# Substitutions in a minibinder against a lipopolysaccharide-assembly protein

The target is a lipopolysaccharide-assembly protein, or possibly one domain of it, from the Bacteroidota/Chlorobiota group.

Target sequence: MGWAGLRGWLPVGLALGLLTGCGYYSFTGAAIPSHLNTIAIPLAEDNSLSTVTGLDETLTQFLVERFVNQTRLSLEPAEADADAVLQARIQRYQNAPTSVSGDEVATRNRVTLTVAVVYTDQVNDAVLLERTFTGFGEYDPVAEGLDGERVAAVTALEDIADDIFTAATSNW

Starting binder sequence: DIIKELFKLYIELTEKVFDFFDEINEELKKNGGSKEDKKALIKIVSIFQEINSKITSILRKLYEEEQ

The predicted pose of the binder on its target:
């Protein structure tokens, strides 16, 4: 009687083990050097001529959301004490008309942003990533005005933050 | 055709003007330009963008009238 009952539970135990085994591999898969545990992400510098306010704060928030919420890194406010530092600088802002597909009539604007990043390992005193990233958003300047310009700039920064995160967390 | 050529020139002009703005901004940073100087330059950029919006509106109306 006891032996038959134990055999009935073996499939359930195997199924539960399989479910738990998949759980610890569901992490983002982001590649972070094993000696890095903390990251400082100081406020992005806005060295551009942007007419949209708050892009420095917006970019910083997008970077923190990715580097802190999607990796094992913990945010360290004191830059000097952090294992890694991610410094971002908005270098260029452009708001230019662009061609409409099919007719070559420029009826939309493209907001283009350029961001320089230096990602530093302070434990080994090494630069992990030093690159420039470009992103854009489009809007109708007549219909959408300043609100459209802001949304386009935010869209560009979100794409840039995704690209920064991918570049910093890929073994490339 | 002429309106399409005007759009192409408008796009090129806007890009060149922003390149010029970037050059001025770099010179301000190298020469220790004040926050007030940068603020004034950003205001000039804002005025240019406002004019561009009016140019886009005018060119759009001209294109619609030709159809």
């Amino acid at each position: 009687m006891g032996w038959a009952g134990l055999r009935g539970w073996l499939p359930v135990g195997l199924a539960l083990g399989l479910l738990t085994g998949c759980g610890y591999y569901s992490f983002t898969g982001a590649a972070i050097p094993s000696h890095l545990n903390t990251i400082a992400i100081p406020l992005a510098e806005d060295n551009s001529l942007s007419t949209v306010t708050g892009l420095d704060e917006t970019l910083t928030q997008f970077l923190v959301e990715r580097f802190v919420n999607q990796t094992r890194l913990s945010l360290e406010p004191a830059e000097a004490d952090a294992d890694a530092v991610l410094q971002a600088r908005i270098q260029r802002y452009q708001n230019a008309p662009t061609s409409v597909s099919g007719d070559e009539v420029a009826t939309r604007n493209r907001v283009t942003l350029t961001v320089a990043v230096v990602y530093t390992d302070q434990v080994n005193d090494a630069v992990l990533l030093e690159r420039t990233f470009t992103g854009f958003g489009e809007y109708d300047p007549v219909a959408e005005g300043l609100d459209g310009e802001r949304v386009a700039a935010v869209t560009a920064l979100e794409d840039i933050a995704d690209d920064i995160f991918t570049a910093a967390t890929s073994n490339w | 055709d002429i309106i399409k050529e005007l759009f192409k020139l408008y796009i090129e002009l806007t890009e060149k003007v922003f390149d010029f703005f970037d050059e001025i901004n770099e010179e301000l940073k190298k020469n220790g330009g004040s926050k007030e100087d940068k603020k004034a330059l950003i205001k000039i950029v804002s005025i240019f963008q406002e004019i561009n919006s009016k140019i886009t509106s005018i060119l759009r109306k001209l294109y619609e009238e030709e159809q």

All structures and effects described here are computational predictions for the binding interface, not measurements.

## The middle of helix 2

The substitution S53→V, in the binder's second helix, is predicted to strengthen binding. The serine only grazes target P141 and V142, whereas valine packs against both. These helical target residues are nonpolar, so replacing a hydroxyl with a compact hydrocarbon branch probably gives them a better partner. This mutant becomes the running best.

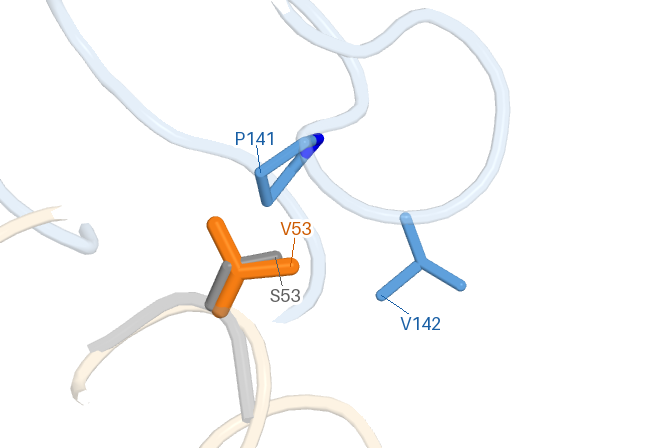
S53→V beside target P141 and V142, with the old side chain in gray, the new one in orange and the target's residues in blue. Each close-up shows one of several predicted models, with close polar atoms joined by dashes; the discussion ignores those that don't recur across predictions.

With S46→N, also in helix 2, computed binding goes down. Asparagine rests against target T51, which serine hardly reaches, but binder Q49 loses its hydrogen bond to target E149. The added contact may not make up for disturbing that neighbor, and S46 is retained.

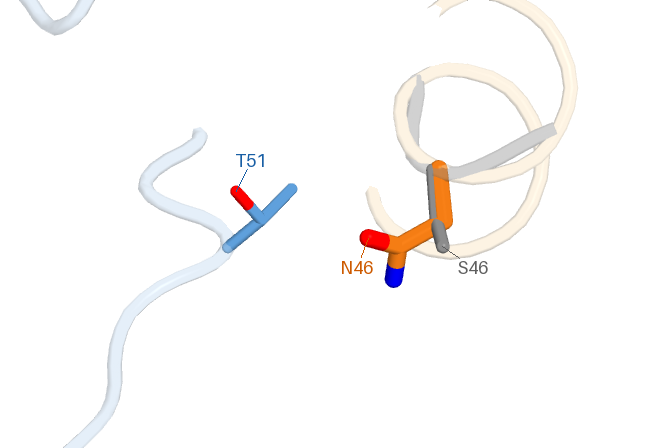
S46→N beside target T51.

## The two helices along the target strand

The double mutant Y10→I/Q49→F, with one substitution in each helix, is predicted to destabilize the complex substantially. Y10 lies against target P97, and the smaller isoleucine keeps no steady contact. Phenylalanine at 49 still touches target N95 but cannot form glutamine's hydrogen bonds to target T51 and E149. Binder F7 also loses contact with target A106, and binder V45 with target T51. Either substitution could be responsible, and neither is kept.

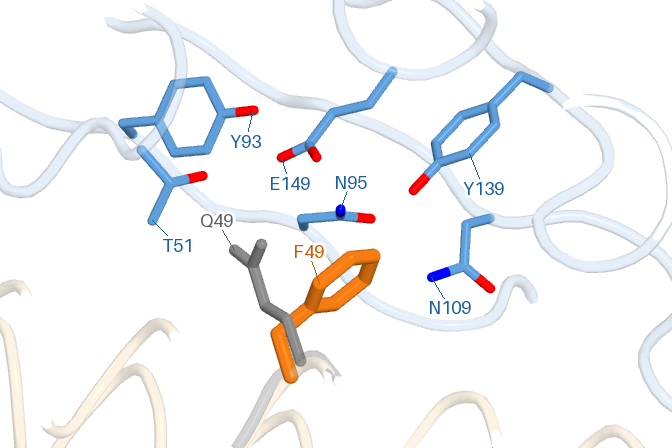
Q49→F among target T51, Y93, N95, N109, Y139 and E149.

For E15→Q/S57→A, the predicted effect is positive. In helix 1, E15 scarcely meets the target's strand residue Q94, while the neutral amide of glutamine hydrogen-bonds to it. Binder D19 and D22 also gain hydrogen bonds to Q94, and binder F18 now packs against target A96. In helix 2, alanine at 57 only skims target V142, as serine did.

The gain comes despite the loss of binder V45's contact with target T51 and binder Q49's bond to target E149, so that bond appears dispensable. The contacts point toward Q15, but this mutant cannot separate the two substitutions. Both enter the running best.

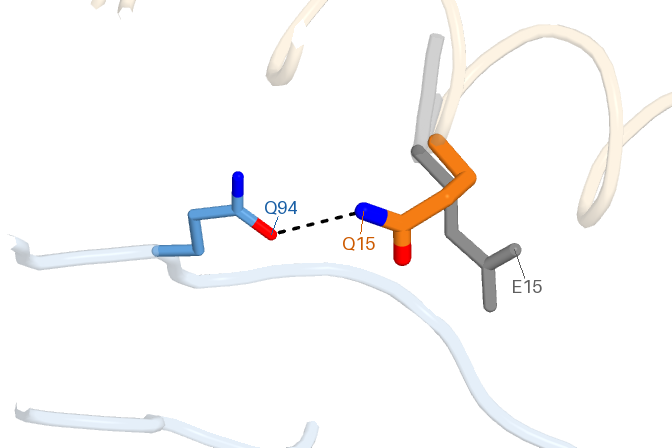
E15→Q beside target Q94.

I11→R, in helix 1, leaves computed binding essentially unchanged. Isoleucine covers target P97, T98 and S99. Arginine keeps P97 and T98 and reaches target E104, forming a salt bridge and a hydrogen bond to its backbone. Binder I42 and V45 regain target T51 and binder Q49 regains target E149, while binder F18 loses target A96. The cost of ordering and desolvating a flexible, charged side chain may offset the new bonds. I11 stays.

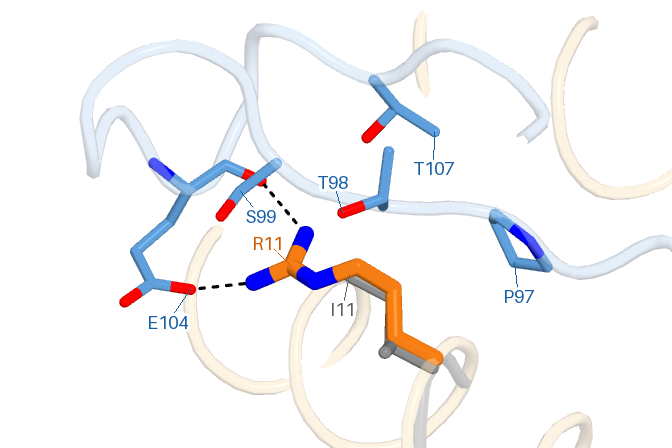
I11→R with target P97, T98, S99, E104 and T107.

## Helix 2 at positions 53 and 49

V53→M is predicted to weaken binding. Methionine keeps the contact with target P141 but gives up the one with V142. Since valine outperforms both serine and methionine, this site seems to need a compact nonpolar shape that meets both residues. Valine remains.

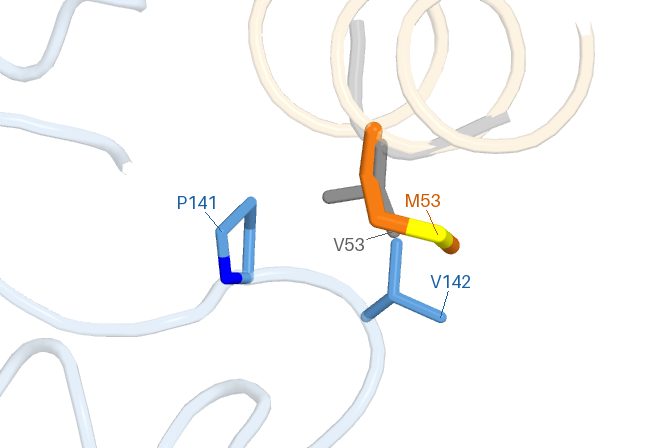
V53→M beside target P141 and V142.

Computed binding falls sharply with Q49→P. The glutamine's hydrogen bond to target T51 disappears, leaving only a glancing contact with target N95. Proline also lacks the backbone NH that a helix needs and probably distorts helix 2. New contacts of binder K4 with target V105 and binder T56 with target P141 do not compensate, and the mutant is dropped.

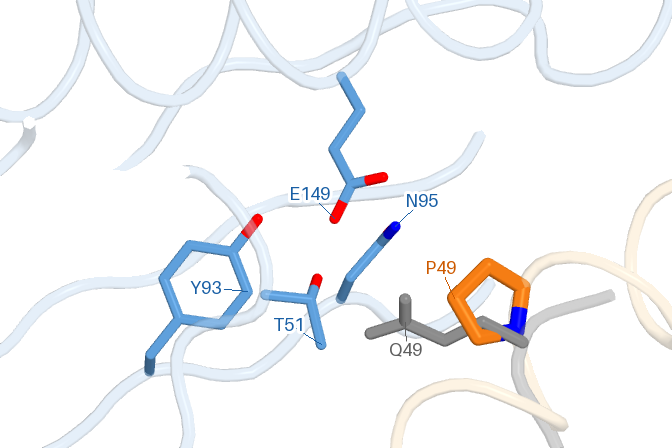
Q49→P with target T51, Y93, N95 and E149.

## Around target R92 and the D46–T51 loop

D22→V/V45→L has a strongly negative predicted effect. In helix 1, D22 packs against target R92, forms a salt bridge with it and hydrogen-bonds to target Q94. Valine does none of this and merely brushes target L49, and binder D19 loses its own bond to Q94. In helix 2, leucine at 45 packs against L49 as valine did, while binder I42 gains target T51. The lost polar bonds are the likelier cause, although the bulkier leucine may contribute. Neither substitution is carried forward.

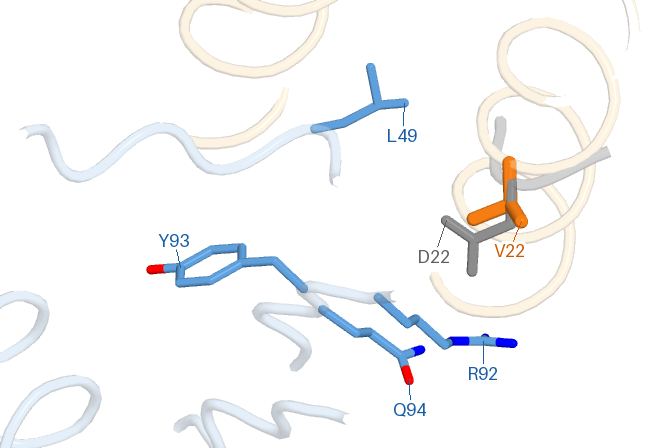
D22→V with target L49, R92, Y93 and Q94.

N25→E/R60→E is predicted to weaken binding severely. In the running best, N25 of helix 1 hydrogen-bonds to the backbone of target N47 and lies against target L49. R60 of helix 2 bonds to the backbone of target T107 and forms a salt bridge with target D140.

The mutant cannot be placed on the target with confidence, so its contacts are unknown. Glutamate at 60 would put like charges together, and glutamate at 25 would lack asparagine's hydrogen-bond donor. Either could explain the result, and N25 and R60 both stay.

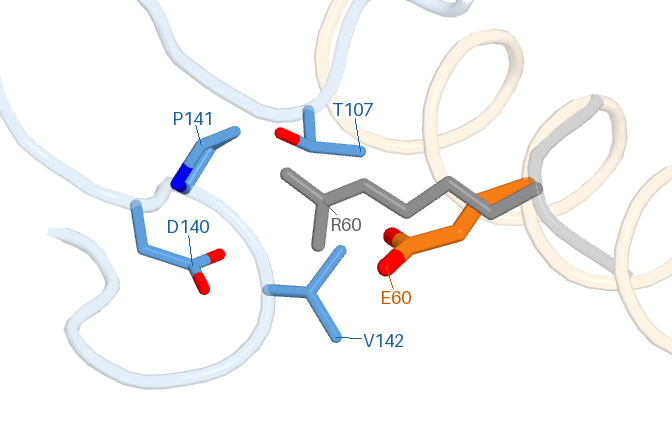
R60→E with target T107, D140, P141 and V142.

The charge reversal K38→E, in helix 2, makes little difference to computed binding. Lysine hydrogen-bonds to the backbone of target D46, whereas glutamate makes no lasting contact. Meanwhile, binder E26 takes over from D22 in the salt bridge to target R92, and binder K29 settles against target N47. These shifts may balance the loss. The running best keeps K38.

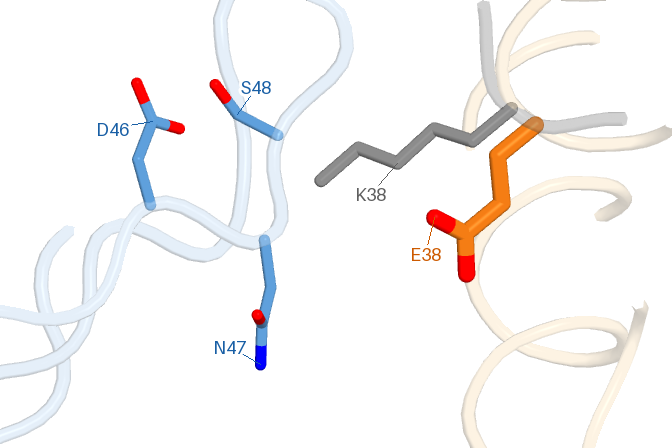
K38→E near target D46, N47 and S48.

## Helix 1 along target Q94–S99

With Q15→T, the predicted effect is negative. The hydrogen bond to target Q94 is lost, and the shorter threonine has no steady partner. Glutamate has the length but hardly engages Q94, so both reach and an amide group appear to matter. This supports a role for Q15 in the earlier gain, and it is retained.

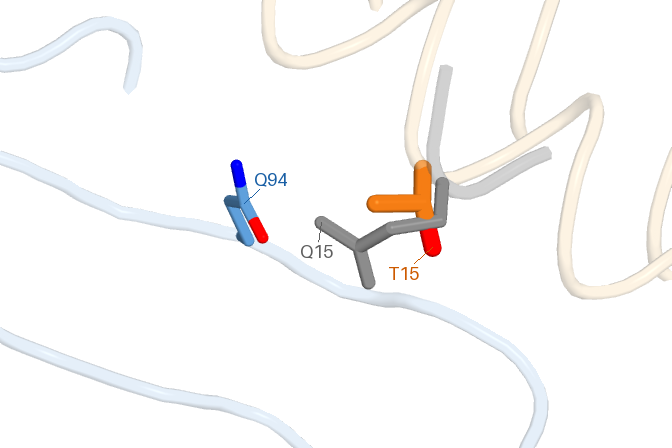
Q15→T beside target Q94.

I11→P is predicted to destabilize the complex markedly. Proline still touches target P97 and T98 and loses S99. That small change hardly explains the result, since arginine also gives up S99 without a net penalty. Disruption of helix 1 by proline is the more plausible cause, and isoleucine stays.

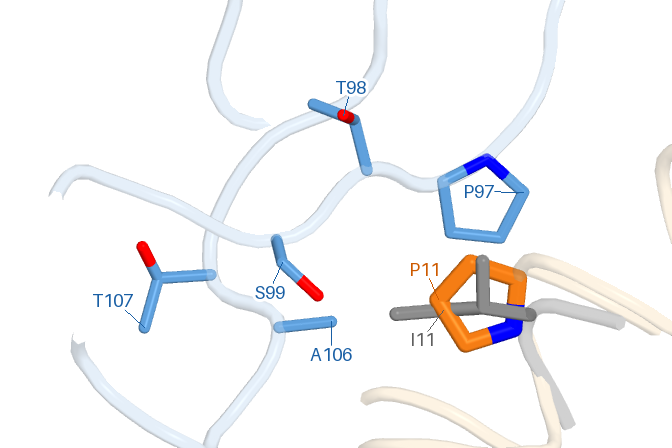
I11→P with target P97, T98, S99, A106 and T107.

Computed binding goes up with T14→S. Threonine packs against target A96 and P97, serine against P97 alone, and binder K4 gains a contact with target V105. The contacts do not clearly explain the improvement, though removing a methyl group may let helix 1 sit more comfortably on the strand. S14 joins the running best.

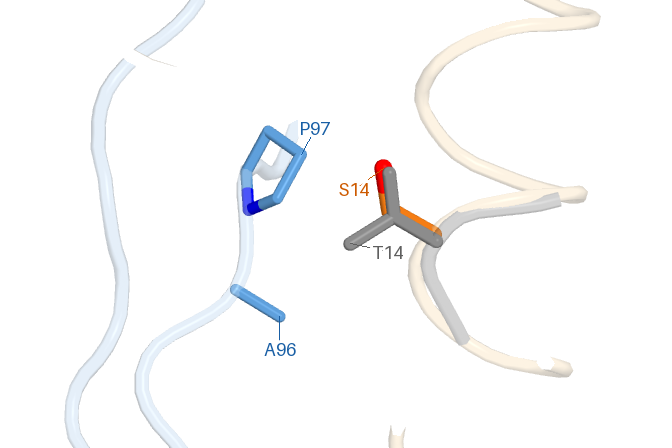
T14→S beside target A96 and P97.

## The interface rim and target N95

K4→R/I47→V has a roughly neutral predicted effect. Near the start of helix 1, arginine lies against target V105 just as lysine does. In helix 2, neither isoleucine nor valine at 47 holds a contact with the target. Both substitutions are conservative, and neither is adopted.

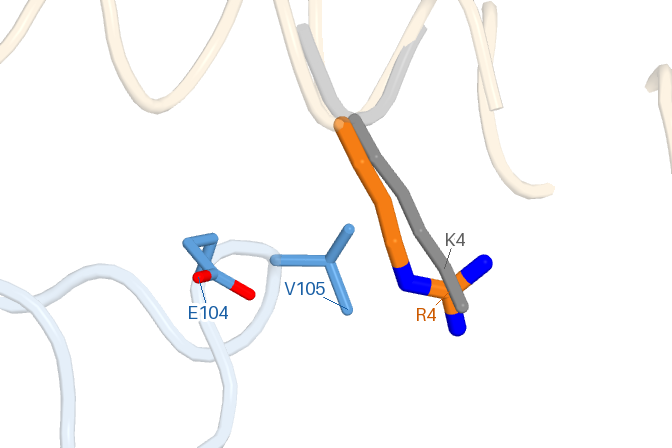
K4→R near target E104 and V105.

Q49→M is predicted to weaken binding. Methionine packs against target T51 and N95, but glutamine's hydrogen bond to T51 is gone. Phenylalanine, proline and methionine all lack that bond, and every mutant carrying one of them fares worse. Methionine is the cleanest test, being similar in size to glutamine and well suited to helices, and it suggests that packing cannot replace the amide. Q49 is kept.

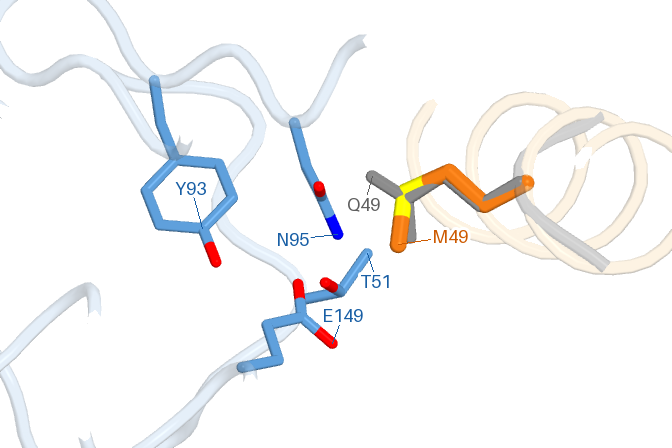
Q49→M with target T51, Y93, N95 and E149.

Computed binding holds about level with K39→E. Neither side chain at this helix 2 position makes a steady contact with the target, which probably explains why reversing the charge matters so little. The running best is unchanged.

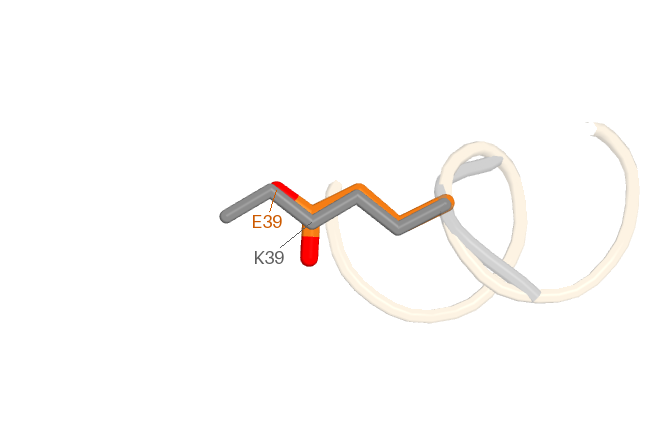
K39→E, with no target residue close enough to be drawn.

F18→L, in helix 1, is predicted neither to strengthen nor to weaken binding appreciably. Phenylalanine spans target Q94, N95 and A96, and leucine keeps Q94 and A96. A smaller hydrophobic side chain apparently covers enough of the strand, but it offers no advantage, so F18 remains.

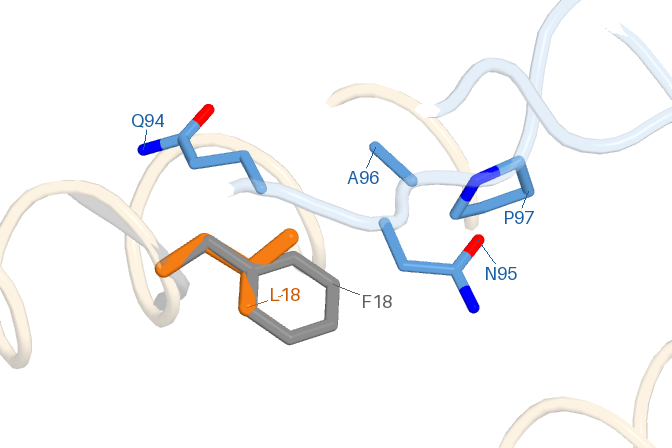
F18→L with target Q94, N95, A96 and P97.

## The final design and the target's preferences

The best design overall carries T14→S/E15→Q/S53→V/S57→A. It is predicted to bind far more strongly than the starting design, and its interface is modelled with confidence.

Final binder sequence: DIIKELFKLYIELSQKVFDFFDEINEELKKNGGSKEDKKALIKIVSIFQEINVKITAILRKLYEEEQ

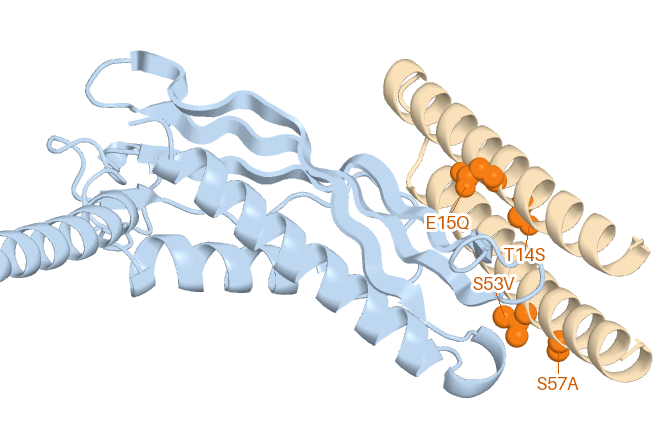
The final complex, with the target in pale blue, the binder in pale orange and the side chains that differ from the start as orange spheres.

Along helix 1, the predictions favor polar partners for the target's R92 and Q94. Binder Q15 supplies an amide long enough to reach Q94, and the acidic D19 and D22 engage both residues. Farther along the target strand, serine is preferred to threonine at binder position 14, and Y10 and I11 cover target P97. Position 11 also accepts arginine, and position 18 accepts either phenylalanine or leucine.

On helix 2, the predictions favor glutamine at 49 to hydrogen-bond with target T51, and a compact nonpolar valine at 53 against target P141 and V142. Binder L41, I42 and V45 provide a hydrophobic surface for target L49. Binder R60, paired with target D140, and N25, bonded to the backbone of target N47, are best retained, although they are tested only together. Charge at binder positions 38 and 39 matters little.

The predictions disfavor proline at helical positions 11 and 49, nonpolar replacements for Q49, asparagine at 46, threonine at 15 and methionine at 53. They also disfavor the paired changes that remove the salt bridges of D22 or R60. Throughout, a side chain's fit to its particular target partner appears to count for more than simply adding contacts.